Biochemist: The target is a methyl-accepting transducer domain-containing protein from Peribacillus, possibly just one domain of it.

Target sequence: MEATFHIYNGHCFRVTNAISKISEQTNLLSLNASIKAARAGESGKGFAVVANEVRSLADGSKEATKIIQAIIQSILSDTEELLKTTNETNQISKDQKNAVSTVSEAMKELEDSVGKYPIRFRSKLLLPMNLFNIHSSLHS

Starting minibinder: SNPEEIAEEIEEAGKEFISTVDSLLDQLDAATEEGDEEKKEELIEEILEHKDAFSDFLKEKLGL

Folding the sequences together gives this model.
């Protein structure tokens, strides 16, 4: 199975880790703005707006990484199952190939046996001489 | 795109976003001390524009 699926390969964890780190730092920035808002009292309305919006970005980004990580885990699980099924299919194909070979050999043996015995053979018997000598090969 | 390059782009853009907003918050603090309401509104709008731009950047890189 091709590993170039963008969400699916191991590099997707590298991307989600990067976003998670930035989300943590963005959350700290929102906390700093919240502290400035509280310190400034009524003059801190601007800091409160910034704090809320930056926190929303941090929370949204972190939630997105959780969803993506769950999708990656699901894809990895499905890939494992597909590989298992592929291996089982390959084994069945090998078994089928062996069975076909066995049947082919048996059919060849049948053809060889039929070829040894002519379909039809007639001979006319000659009485005096023929009866005693005719088919000493029949004795056996 | 190369996923490793995408991760590096996100780290670089994220650091730049955080540094820019932190600097703008310092300027907003100064404008608040001066009582310059026009400057305060300009700084708030600028911070929110950077926030939206970084949000759009992330959505683009993640295919959301």
């Amino acid at each position: 199975m091709e590993a170039t699926f963008h969400i699916y390969n191991g590099h997707c964890f590298r991307v989600t880790n990067a976003i998670s780190k930035i989300s943590e730092q963005t959350n700290l920035l929102s906390l700093n703005a919240s502290i400035k808002a509280a310190r400034a009292g009524e003059s801190g309305k601007g800091f409160a707006v910034v704090a809320n919006e930056v926190r929303s970005l941090a929370d949204g980004s972190k939630e997105a990484t959780k969803i993506i990580q769950a999708i990656i885990q699901s894809i990895l699980s499905d890939t494992e199952e597909l590989l298992k099924t592929t291996n089982e299919t390959n084994q069945i194909s090998k078994d089928q190939k062996n069975a076909v070979s066995t049947v082919s050999e048996a059919m060849k043996e049948l053809e060889d046996s039929v070829g040894k015995y002519p379909i039809r053979f007639r001979s006319k018997l000659l009485l005096p001489m023929n009866l005693f000598n005719i088919h000493s090969s029949l004795h056996s | 795109s190369n996923p490793e390059e995408i991760a590096e782009e996100i780290e670089e853009a994220g650091k730049e976003f955080i540094s820019t907003v932190d600097s703008l918050l310092d300027q907003l603090d100064a404008a608040t001390e001066e009582g310059d309401e026009e400057k305060k509104e300009e700084l708030i709008e600028e911070i929110l524009e950077h926030k939206d731009a970084f949000s759009d950047f992330l959505k683009e890189k993640l295919g959301l």

Where is the site?

Structural biologist: Along a helical surface, from target H11 to I68, which the binder's two helices lie against. All structures and outcomes here are computed, with none measured experimentally.

Biochemist: The first mutant carries the binder replacements I18H, L25R and I47V. What do the original residues touch?

Structural biologist: I18 rests on target I22 and Q25, L25 on target A33, F47 and V50, and I47 on target V50. Predicted affinity is far lower, with no reliable pose. Arginine probably suits that hydrophobic patch poorly, though any of the three could contribute.

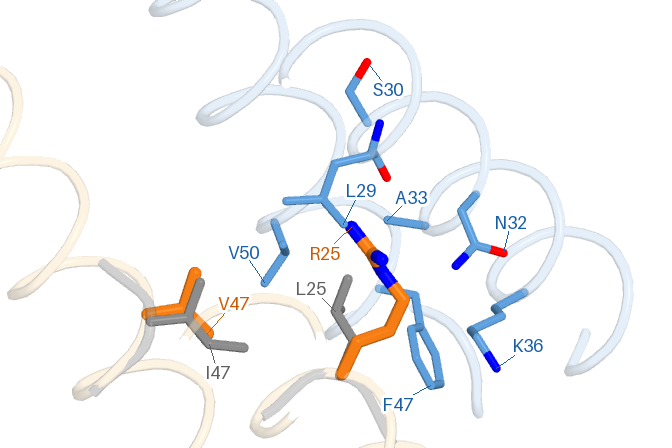
L25R and I47V, overlaid on the starting pose near target A33, F47 and V50, with old side chains gray, new ones orange and target residues blue. Dashes in these pictures mark polar contacts in a single prediction; the text counts only contacts that most of the models share.

Biochemist: What about I18L, I44T and S55K?

Structural biologist: I18 lies as before, I44 meets target G46, and S55 grazes target L57. This mutant is predicted to improve binding and becomes the incumbent. L18 reaches target Q25, T26 and L29, T44 meets target V49, and K55 lies against target L57. Leucine's shape and lysine's long aliphatic stem may fit better, but the credit is shared.

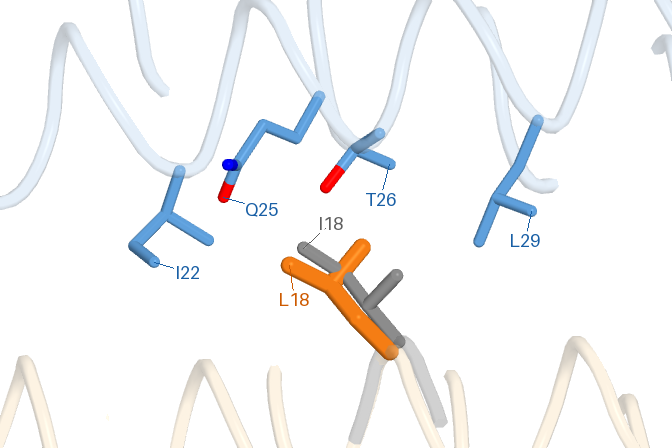
I18L beside target I22, Q25, T26 and L29.

Biochemist: And A7V with K15N?

Structural biologist: A7 sits against target R14 and V15, while K15 brushes target I22. Predicted affinity is higher, so both replacements join the incumbent. V7 keeps the same partners, N15 skims target I22 and Q25, and binder E11 loosens from target A18. Valine may fill the space better, although its effect isn't isolated.

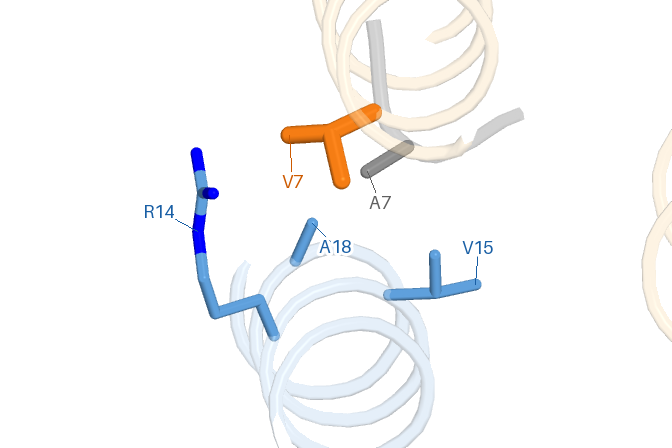
A7V beside target R14, V15 and A18.

Biochemist: How do E4A, L28Q and L48M fare?

Structural biologist: E4 now only skims target H11 and R14, L28 leans on target F47, and L48 on target V49 and E53. Together they are predicted to impair binding severely, leaving no dependable pose. A polar glutamine against the aromatic ring is one plausible cause.

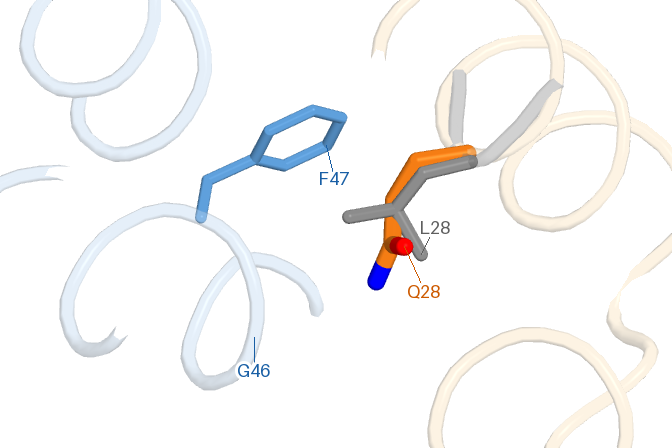
L28Q, overlaid on the incumbent's pose near target G46 and F47.

Biochemist: Suppose we take P3H, I10W and L25V.

Structural biologist: P3 contacts target H11, I10 target A18 and I19, and L25 target F47. Predicted affinity falls steeply, and the binder's placement becomes uncertain. Tryptophan may be too bulky, or valine too short to reach the ring.

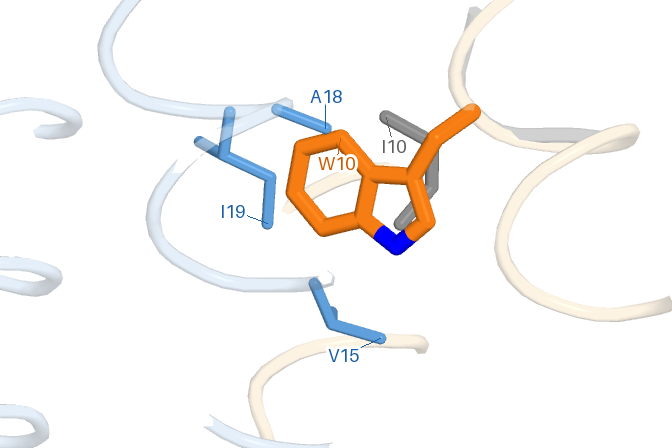
I10W, overlaid on the incumbent's pose near target V15, A18 and I19.

Biochemist: What happens with L48N and L58A?

Structural biologist: L48 covers target V49 and E53, and L58 meets target I19. The pair is predicted to impair binding greatly, and no convincing pose emerges. Both replacements remove hydrophobic surface, which could weaken the interface or the binder's own fold.

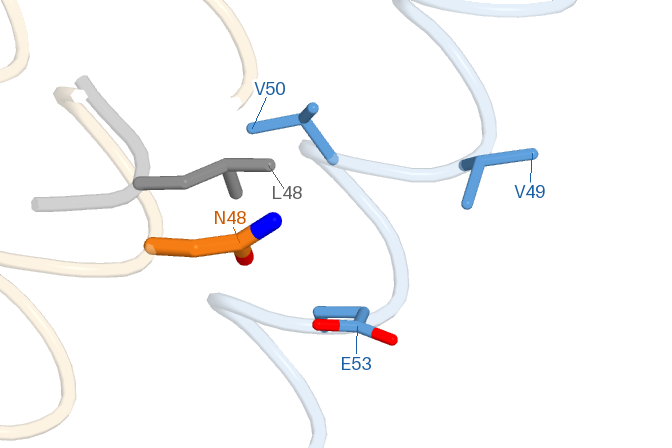
L48N beside target V49, V50 and E53.

Biochemist: And I47V with K55T?

Structural biologist: I47 touches target V50, and K55 target L57. Predicted affinity is lower, so the incumbent stays. V47 still reaches its partner, but T55 only grazes its own. Binder L25, L28 and T44 gain contacts with target V50, G46 and V49 respectively, while binder D26 loses a salt bridge to target K36. The shorter side chains may let the binder settle less favorably.

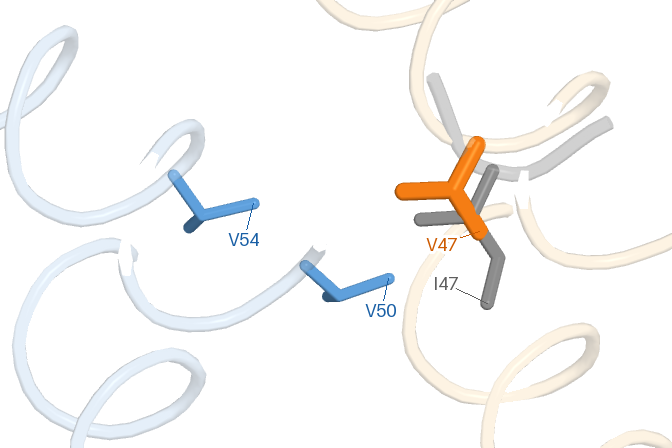
I47V beside target V50 and V54.

Biochemist: What does E11L do alone?

Structural biologist: E11 makes only glancing contact with target A18. Leucine gives a much lower predicted affinity and no trustworthy pose. That slight contact doesn't explain it. In the starting design E11 forms a salt bridge with target R14, so its charge may matter.

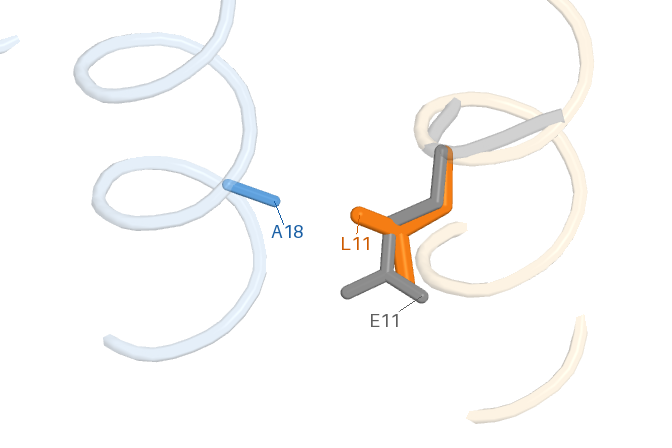
E11L, overlaid on the incumbent's pose near target A18.

Biochemist: How about I6F, V21T and I47P?

Structural biologist: I6, V21 and I47 rest on target V15, L29 and V50 respectively. A large drop in affinity is predicted, without a credible pose. Proline lacks the amide hydrogen a helix needs and probably disrupts the second helix, though the other replacements may also hurt.

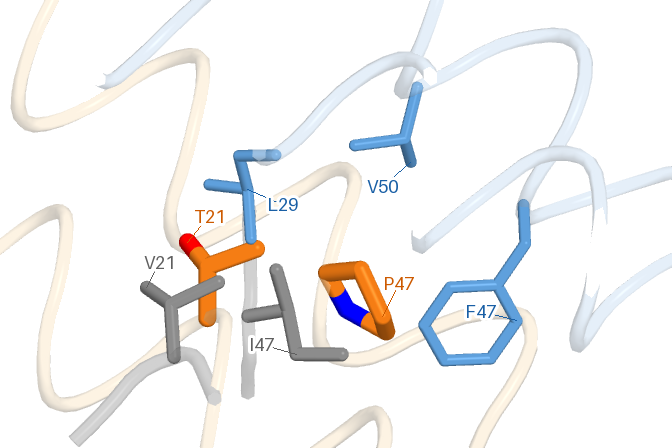
I47P and V21T beside target L29, F47 and V50.

Biochemist: And K40R?

Structural biologist: K40 hydrogen-bonds to the backbone of target S43. Predicted affinity is essentially unchanged, and the incumbent keeps lysine. Arginine makes the same bond, so either long, basic donor seems to serve.

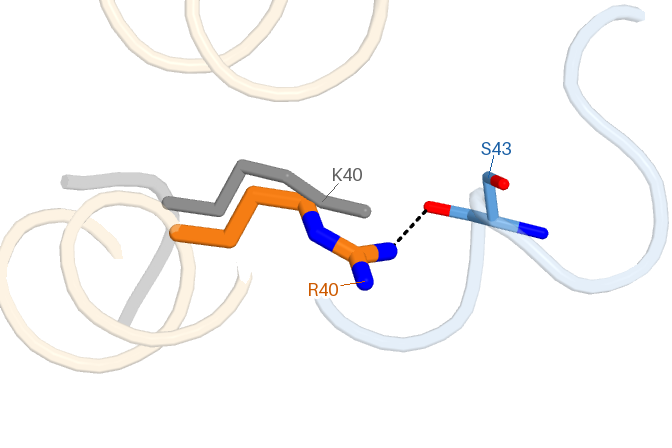
K40R beside target S43.

Biochemist: What comes of E4A with T32E?

Structural biologist: E4 lightly brushes target H11 and R14, and T32 sits against target S43. This mutant is predicted to impair binding badly and has no well-defined pose. A longer, charged side chain may not fit at 32. But E4A appears in an earlier poor mutant too, so losing its charge could matter.

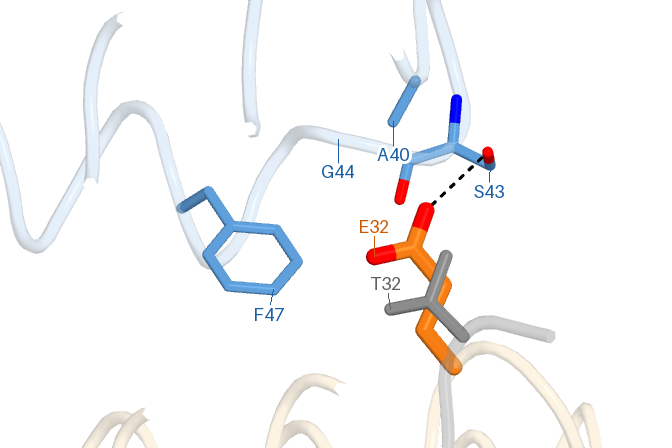
T32E beside target A40, S43, G44 and F47.

Biochemist: And V21E, T32N and K40S?

Structural biologist: V21 contacts target L29, while T32 and K40 both engage target S43. Predicted affinity is again much lower, with the pose unresolved. Glutamate puts charge against a leucine, asparagine lacks threonine's methyl group, and serine is probably too short for the backbone hydrogen bond. Their effects can't be separated.

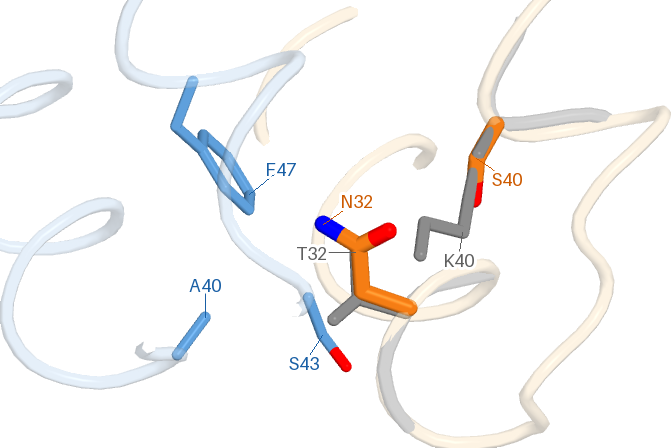
T32N and K40S, overlaid on the incumbent's pose near target A40, S43 and F47.

Biochemist: What does F54Y do?

Structural biologist: F54 lies against target I22. The replacement is predicted to improve binding, and this mutant becomes the incumbent. Y54 keeps that contact, and binder F17 gains one with target T26. No hydrogen bond to the target appears for the hydroxyl, so a subtle repacking may be responsible.

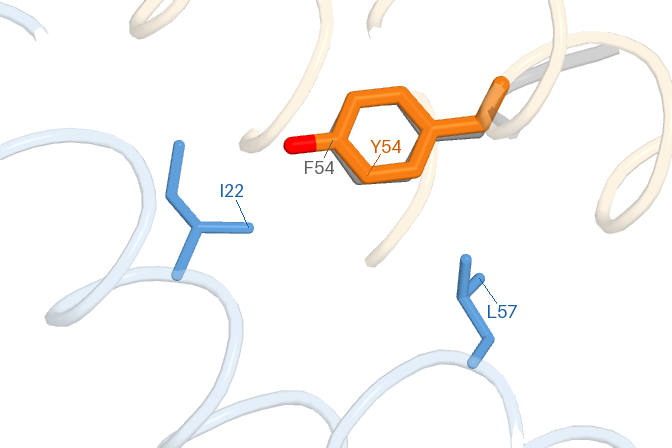
F54Y beside target I22 and L57.

Biochemist: And E11F?

Structural biologist: E11 now grazes target A18 and I22. With phenylalanine, predicted affinity is far lower and no reliable pose remains. As with leucine, the contacts offer little explanation, but both results suggest this position prefers charge or polarity to a hydrophobic group.

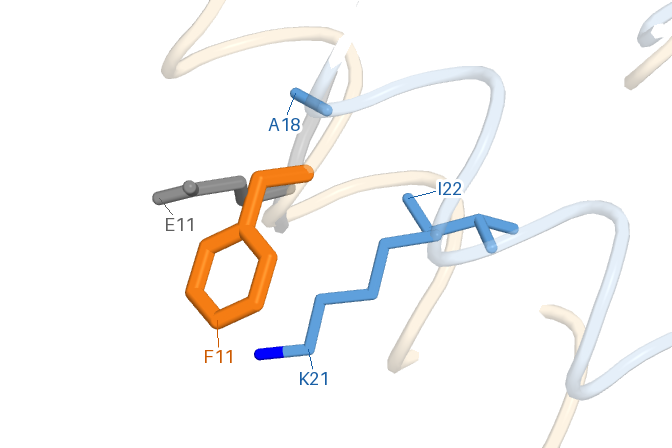
E11F, overlaid on the incumbent's pose near target A18, K21 and I22.

Biochemist: What about D22Q with T44I?

Structural biologist: D22 touches target L29, and T44 target G46. The pair is predicted to impair binding, so neither is kept. Both new residues retain those partners, leaving the loss unexplained by contacts. Restoring isoleucine undoes part of an earlier favorable mutant, which hints at a preference for threonine, but D22Q could equally be responsible.

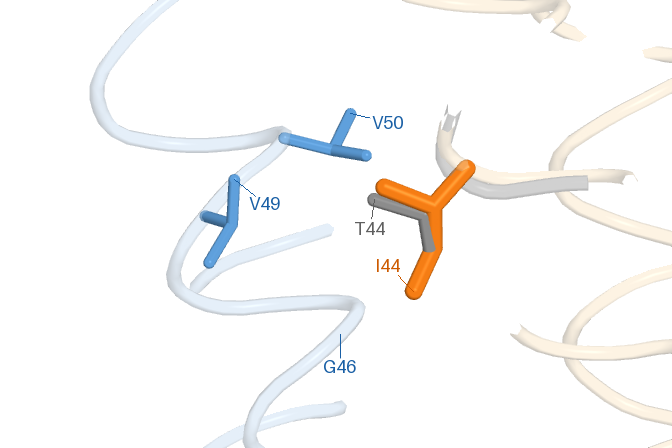
T44I beside target G46, V49 and V50.

Biochemist: And I47H?

Structural biologist: I47 sits against target V50. Histidine sharply lowers predicted affinity, and the binder has no convincing placement. A flat, polar ring probably matches valine poorly. Every mutant altering this position fares worse, consistent with a need for isoleucine's size and shape, though only histidine is tested alone.

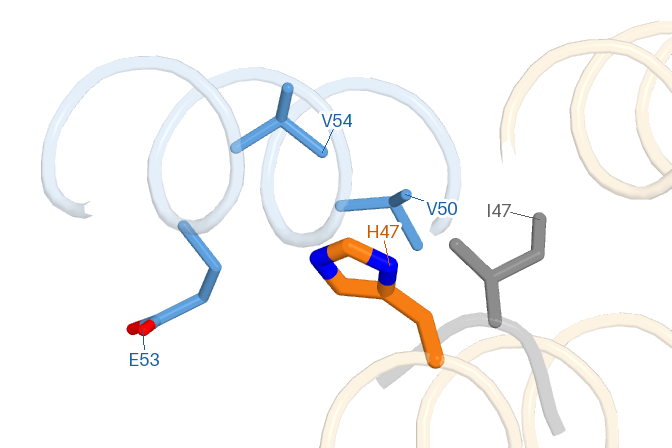
I47H beside target V50, E53 and V54.

Biochemist: Which design is best overall?

Structural biologist: The incumbent carrying A7V, K15N, I18L, I44T, F54Y and S55K. Its predicted affinity is far higher than the starting design's, and its interface is modelled with confidence.

Final sequence: SNPEEIVEEIEEAGNEFLSTVDSLLDQLDAATEEGDEEKKEELTEEILEHKDAYKDFLKEKLGL

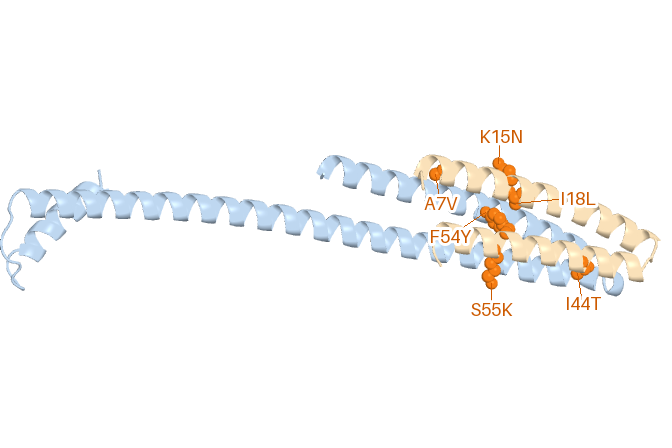
The whole final complex, with the target pale blue, the binder pale orange and side chains that differ from the start as orange spheres.

Biochemist: So what does this target want from a binder?

Structural biologist: The predictions favor a long, mostly hydrophobic face. On the binder's first helix, aliphatic V7 and I10 cover target V15 and I19, L18 and V21 meet target L29, and L25 and L28 flank target F47. On the second, I47 fits target V50, L48 lies on target E53, aromatic Y54 covers target I22, and L58 and L62 meet target I19. Binder F17 and the stem of K55 rest on target L57.

Polar anchors complete the modelled interface: binder D26 pairs with target K36, binder K51 with target E53, and lysine or arginine at 40 bonds to the backbone of target S43. The predictions also favor keeping glutamate at 11 and, more tentatively, E4, T32 and T44.

The clearest things to avoid are large hydrophobic residues at 11 and histidine at 47. Combined replacements also argue against proline within a helix, and against adding charge to, shrinking or greatly enlarging the hydrophobic contact residues.